Researcher: The target, a Micrococcales acetyltransferase of the isoleucine patch superfamily, reads: MELNDLLTALNAGETITVGSPLHEVMHRTSQEALRITAEINGSYHEPDEVRALLAELTGRPIDPSVTMFPPFRSDFGKNITLGQRIFINSGCSFQDQGGVTIGDDTLIGHNTMLATLNHEMEPARAVVVGSPAHVVRTIDE

The starting nanobody, numbered sequentially along its chain, reads: QVQLVETGGGLVQPGGSLRLSCTASGFTDDSSYMTWYRQAPGKQRELVAVIRVGTDKANYTDSVRGRFTISRDNTKNMVYLQMNSLKPEDTAVYYCNVYGSDSWGQGTQVTVSS

Backbone model:
Amino acid sequence: MELNDLLTALNAGETITVGSPLHEVMHRTSQEALRITAEINGSYHEPDEVRALLAELTGRPIDPSVTMFPPFRSDFGKNITLGQRIFINSGCSFQDQGGVTIGDDTLIGHNTMLATLNHEMEPARAVVVGSPAHVVRTIDE
Amino acid sequence: QVQLVETGGGLVQPGGSLRLSCTASGFTDDSSYMTWYRQAPGKQRELVAVIRVGTDKANYTDSVRGRFTISRDNTKNMVYLQMNSLKPEDTAVYYCNVYGSDSWGQGTQVTVSS
């Protein structure tokens, strides 16, 4: 059982049974996320280094226009998708087992908690705040 | 400007080995991470391995851990990916990257087929 099998199950809303092979994948993925976020949060990193650590956390390339101010927390990481020109302010937590997608031109305010939603909360061109997170306005052009 | 050239791909049987090489020119910052990604047809580009410049600490995606090794040669400004025990699911175009760069090379094709 591998990460893609786990992501397929999580994105379908399936329960991951304790002791199952998928639960072992989920545990290893979570331990990896804890290791990476400890690095992000444990010392100062230049913005390019923060993006490199985010790429390691998500397993995906991170656009150079993405900015994040540590500290940042996630206990999974591999189900986060980030667009372009995103700003994530300090103290944010993404609980992304069910998927977290942040579209282009989105601002995530201080101490925002994005909990797993069934992909129905995919903000773009928005300002997002709070714990639990919510859109406070959209950004018109 | 950063330019990236990947070489070393090819056709190999399951269980075989390949060594990929990446030359990064225009690289000016020792605090960077150097990374290998791969992209199979119809899939998103995924991280394979990363090495932190300066400490040479490496990390790997779970599917390649214990089979692949990322390394650097500071004297040649090169990054390598040693791929052992290759499997058909490792078939992809492999790309290297240096964080802080939005440039990609053409990649090198790895095909694992019996």
């Amino acid at each position: 059982m591998e990460l893609n099998d786990l992501l397929t199950a999580l994105n379908a809303g399936e329960t991951i049974t304790v002791g199952s092979p998928l639960h072992e994948v989920m545990h290893r993925t979570s331990q990896e996320a804890l290791r990476i976020t400890a690095e992000i949060n444990g010392s100062y990193h230049e913005p390019d280094e923060v993006r490199a650590l985010l790429a390691e956390l998500t397993g995906r390339p991170i656009d150079p226009s993405v900015t994040m101010f540590p500290p940042f927390r996630s206990d999974f990481g591999k189900n986060i998708t980030l667009g372009q020109r995103i700003f994530i302010n300090s103290g944010c937590s993404f609980q992304d087992q069910g998927g977290v997608t942040i579209g282009d031109d989105t601002l995530i305010g201080h101490n925002t908690m994005l909990a797993t939603l069934n992909h129905e909360m995919e903000p773009a061109r928005a300002v997002v705040v709070g714990s639990p997170a919510h859109v406070v306005r959209t950004i018109d052009e | 400007q950063v330019q990236l050239v990947e070489t070393g791909g090819g056709l190999v049987q399951p269980g075989g080995s390949l060594r990929l090489s990446c030359t990064a020119s225009g690289f000016t910052d020792d605090s960077s991470y150097m990374t290998w990604y791969r992209q199979a047809p119809g899939k998103q580009r995924e991280l394979v391995a990363v090495i932190r410049v300066g400490t040479d600490k490496a990390n790997y995606t779970d599917s390649v851990r214990g089979r692949f090794t990322i390394s650097r040669d500071n004297t040649k400004n090169m990054v390598y990916l040693q791929m052992n025990s290759l499997k058909p699911e490792d078939t992809a175009v492999y790309y290297c990257n240096v964080y802080g760069s939005d440039s990609w090379g053409q990649g090198t094709q790895v095909t694992v087929s019996s």

What is the site like?

Modeller: It is largely helical and acidic, with target residues E32, E39, D48, E49 and E56 around hydrophobic A52, L53 and A55, beside a loop carrying G59, R60, P61 and P64. All structures and binding effects here are computed, not measured.

Researcher: The binder's Y99, in CDR3, rests against target D48, E49 and A52. Does Y99K strengthen predicted binding?

Modeller: No, it gets weaker, and no reliable pose emerges. Lysine might seem suited to those acids, but its charge apparently cannot replace the ring here.

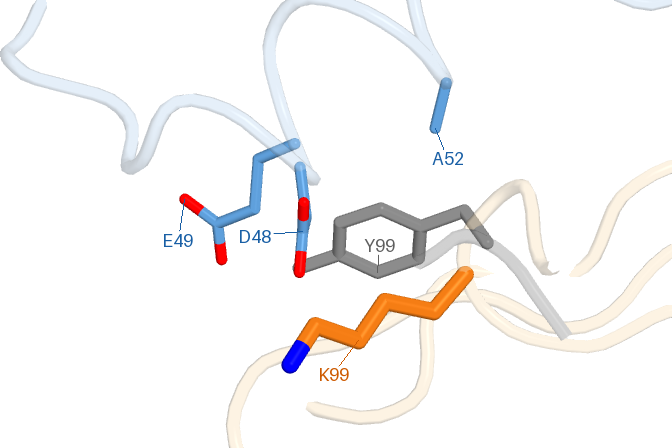
Y99K overlaid near target D48, E49 and A52, with the old side chain gray, the new orange and target residues blue. Throughout, dashed lines are the polar contacts of just the one model drawn; the text goes by what most predictions agree on, which may be fewer bonds.

Researcher: R52, in the binder's CDR2, forms a salt bridge with target E39. What is the predicted consequence of R52E?

Modeller: Decline. The placement becomes uncertain, probably because an attraction to E39 turns into repulsion.

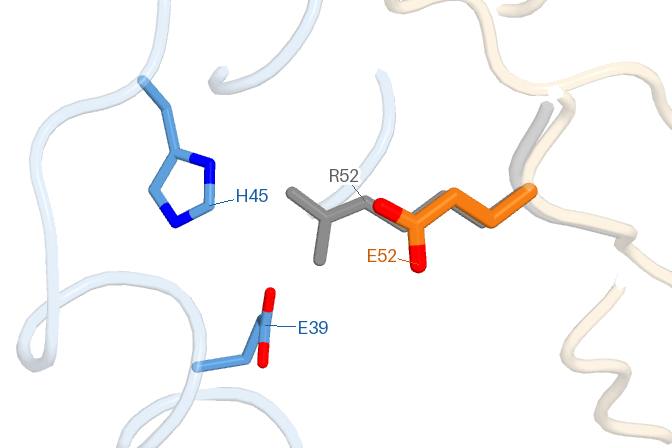
R52E overlaid near target E39 and H45.

Researcher: The binder's Y33, in CDR1, lies against target E49, A52 and L53, and Y99 against D48, E49 and A52. Does modelled binding rise after Y33S/Y99F?

Modeller: No, it stays roughly flat. S33 only grazes A52, F99 meets A52 and A55, and binder R52 gains a salt bridge to target E56. Gains may offset losses, and the starting design remains the current lead.

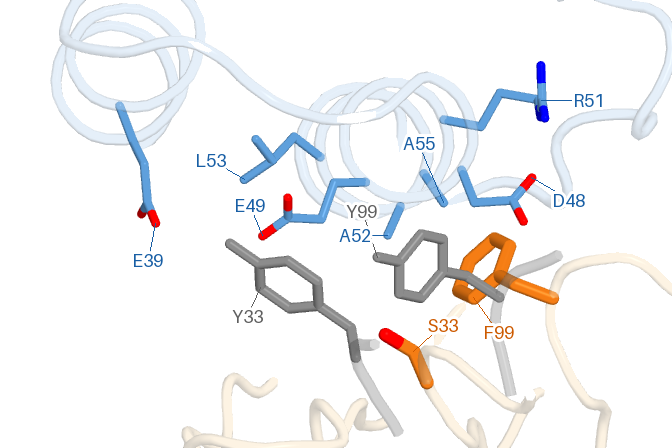
Y33S/Y99F near target D48, E49, A52, L53 and A55.

Researcher: Binder G100, in CDR3, just brushes target D48. Does G100D make the predicted association less stable?

Modeller: No, it becomes more stable, and this mutant is now the current lead. D100 sits against D48 and forms a salt bridge with target R51, which plausibly outweighs having two acids together in this design.

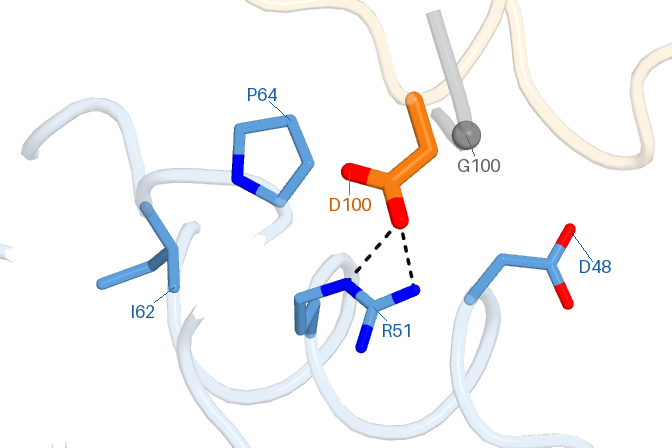
G100D near target D48, R51 and P64.

Researcher: The lead's Y33 touches target E49 and A52. How would Y33T change engagement?

Modeller: Predicted engagement is essentially unchanged, so the lead stays. Threonine keeps only the A52 contact, suggesting that the ring is dispensable here.

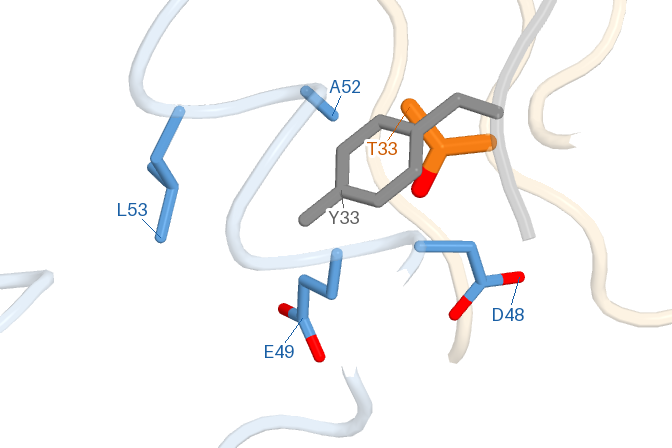
Y33T near target E49, A52 and L53.

Researcher: Tell me whether Y33N/R52Y affects binding. It replaces both the ring against target E49 and A52 and the arginine paired with E39.

Modeller: It seems to: predicted binding weakens sharply, with no dependable pose. Losing the positive charge is a likely cause, but this mutant cannot separate the two substitutions.

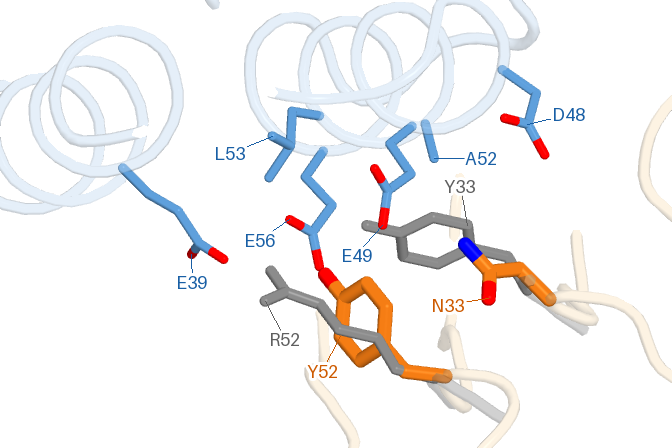
Y33N/R52Y overlaid near target E39, E49, A52 and E56.

Researcher: Binder D102, in CDR3, leans on target P64. Does D102I strengthen binding?

Modeller: No, modelled binding stays about the same, and the substitution is not kept. Isoleucine also leans on P64, so this contact seems indifferent to charge.

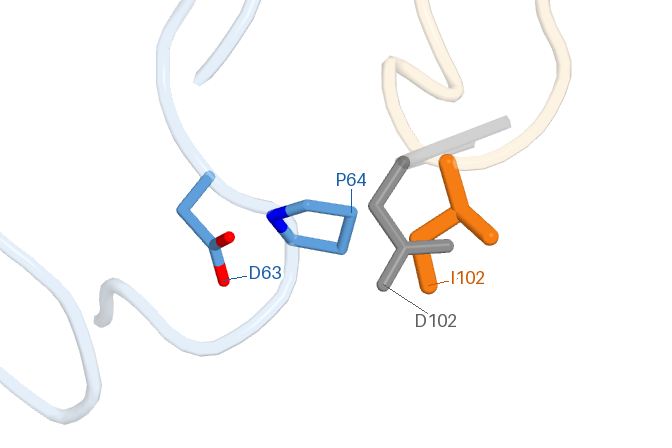
D102I near target D63 and P64.

Researcher: N59, in the binder's CDR2, hydrogen-bonds to target E56. What is the prediction for N59D?

Modeller: Decline. It is a steep one, leaving no trustworthy pose. Asparagine's amide can donate a hydrogen bond to glutamate, whereas aspartate normally cannot and would be expected to repel it.

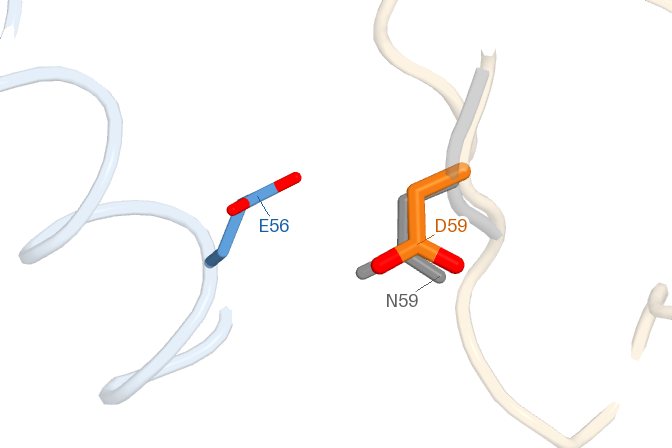
N59D overlaid near target E56.

Researcher: Back to binder R52 and its bridge to target E39. Does predicted binding rise after R52T?

Modeller: No, it falls a long way, and the pose is unresolved. Threonine is short and neutral, so the position probably needs reach, positive charge or both.

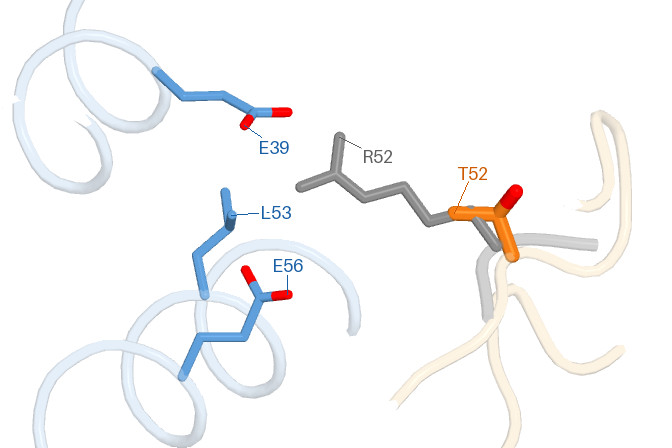
R52T overlaid near target E39, L53 and E56.

Researcher: In CDR3, binder D100 touches target D48 and pairs with R51, while S101 skims P64. Does D100G/S101N make the association less stable?

Modeller: Yes, far less stable in the prediction, with no convincing pose. Glycine cannot keep the R51 bridge. Yet D100G alone would merely restore the starting design, so a drop this large suggests S101N contributes.

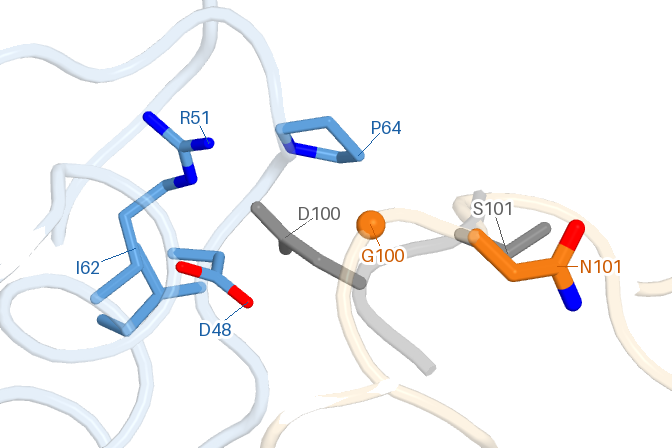
D100G/S101N overlaid near target D48, R51 and P64.

Researcher: How would R52Y alone change engagement, replacing the arginine that pairs with target E39?

Modeller: It greatly weakens predicted engagement and leaves the placement unclear. This substitution could therefore account for the Y33N/R52Y result by itself. A large side chain is apparently no substitute for a positive one. The current lead still carries only G100D.

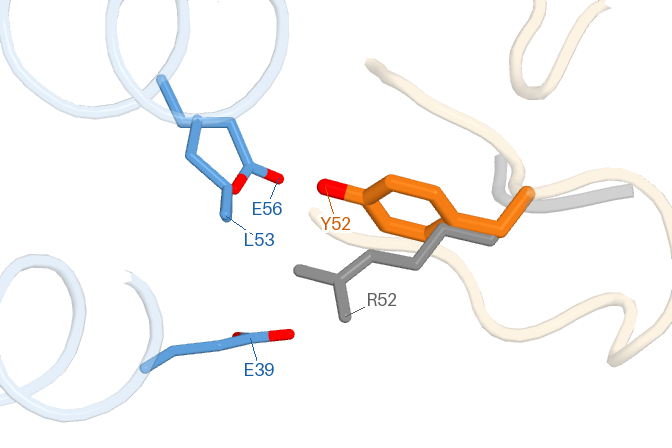
R52Y overlaid near target E39, L53 and E56.

Researcher: Binder Y33 contacts target E49 and A52, and V50, in CDR2, contacts E56. Does Y33F/V50I affect binding?

Modeller: It seems to: predicted binding improves, and both substitutions join the current lead. F33 reaches L53 as well as E49 and A52, while I50 touches A52 as well as E56. Fuller coverage of the helix's hydrophobic patch may explain it, though neither substitution can be credited alone.

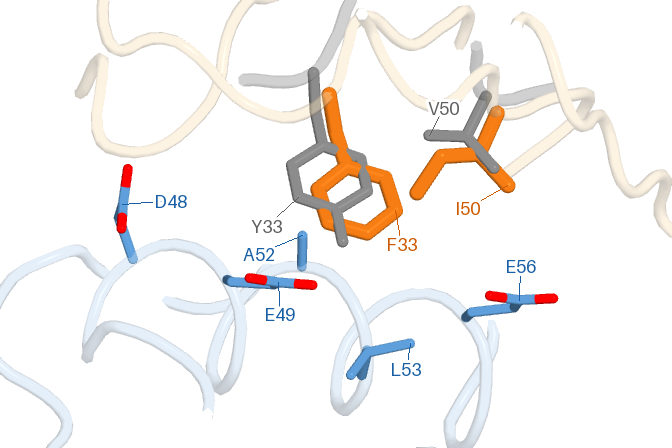
Y33F/V50I near target E49, A52, L53 and E56.

Researcher: In this lead, binder Y99 has no consistent target contact. Does Y99A strengthen binding?

Modeller: Yes, predicted binding strengthens, making this the current lead. Alanine has no consistent contact either, but the interface shifts. Binder S32 hydrogen-bonds to target D48 and framework Y37 meets R60. Meanwhile, binder F33 loses E49 and L53, R52 loses its E39 bridge, and D102 approaches the like-charged target D63. These mixed changes do not explain the gain; perhaps removing an idle ring lets the binder settle better.

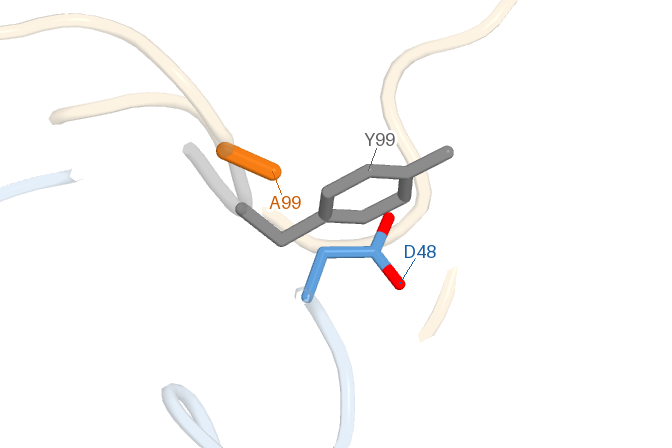
Y99A near target D48.

Researcher: Binder D100 now bridges to target R51 while lying close to the acidic D48. What is predicted for D100G?

Modeller: Improvement. The reversion enters the current lead. G100 barely reaches D48, binder S32 moves its hydrogen bond from D48 to E49, and F33 regains E49. Binder Y37 lets go of target R60, and L47 of E56. With the neighbouring substitutions in place, repulsion from D48 may have cost more than the R51 bridge provided.

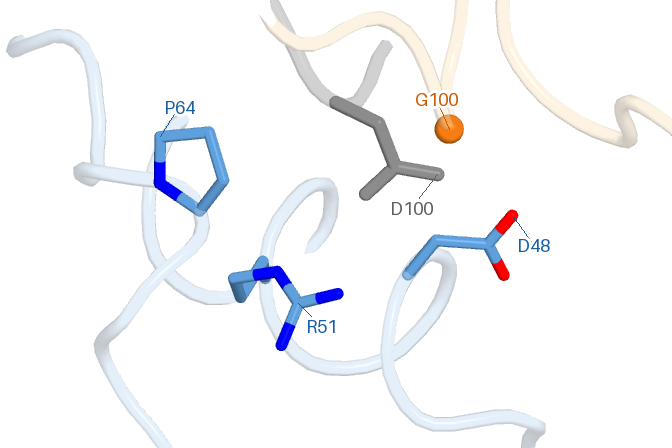
D100G near target D48, R51 and P64.

Researcher: The lead's A99 now rests on target D48. Does modelled binding rise after A99F?

Modeller: No, it falls sharply. F99 lies against target A52 and A55, and binder R52 loses a salt bridge to E56. Phenylalanine was tolerated here alongside the small S33, so a ring may fit poorly once F33 and I50 also gather around A52.

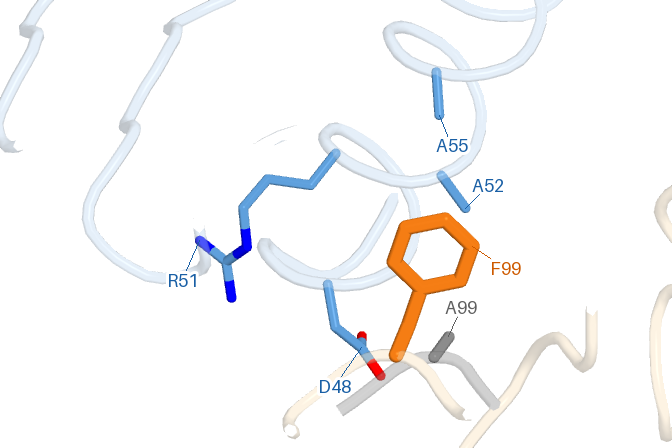
A99F near target D48, R51, A52 and A55.

Researcher: Which design comes out best overall?

Modeller: Y33F/V50I/Y99A, with position 100 back to glycine. It has a confidently modelled interface and is predicted to bind far better than the start.

Its sequence is: QVQLVETGGGLVQPGGSLRLSCTASGFTDDSSFMTWYRQAPGKQRELVAIIRVGTDKANYTDSVRGRFTISRDNTKNMVYLQMNSLKPEDTAVYYCNVAGSDSWGQGTQVTVSS

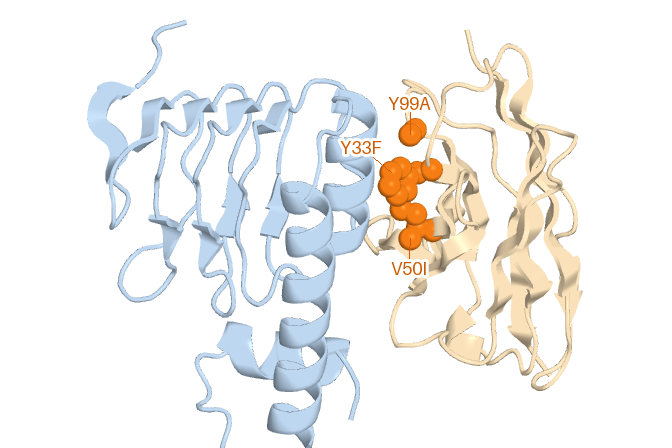
The final complex, with the target pale blue, the binder pale orange and side chains differing from the start as orange spheres.

Researcher: What does this target want from a binder?

Modeller: The predictions favor a positive charge and hydrogen-bond donors facing its acids. Binder R52 bridges to target E39 and E56, N59 bonds to E32 and E56, and S32 to E49. They also favor hydrophobic F33 and I50 together along the helix, with a small residue at 99 and, in that setting, glycine at 100. Position 102 accepts either aspartate or isoleucine.

The binder's framework supplies further contacts, untested by substitution. Y37, R45 and W104 surround target P61, Q44 hydrogen-bonds to R60, L47 makes a backbone hydrogen bond with G59, and D62 pairs with R28.

The predictions argue against replacing R52 with an acidic or neutral residue, putting an acid at 59, or placing lysine at 99. They also disfavor a ring at 99 once F33 and I50 are present.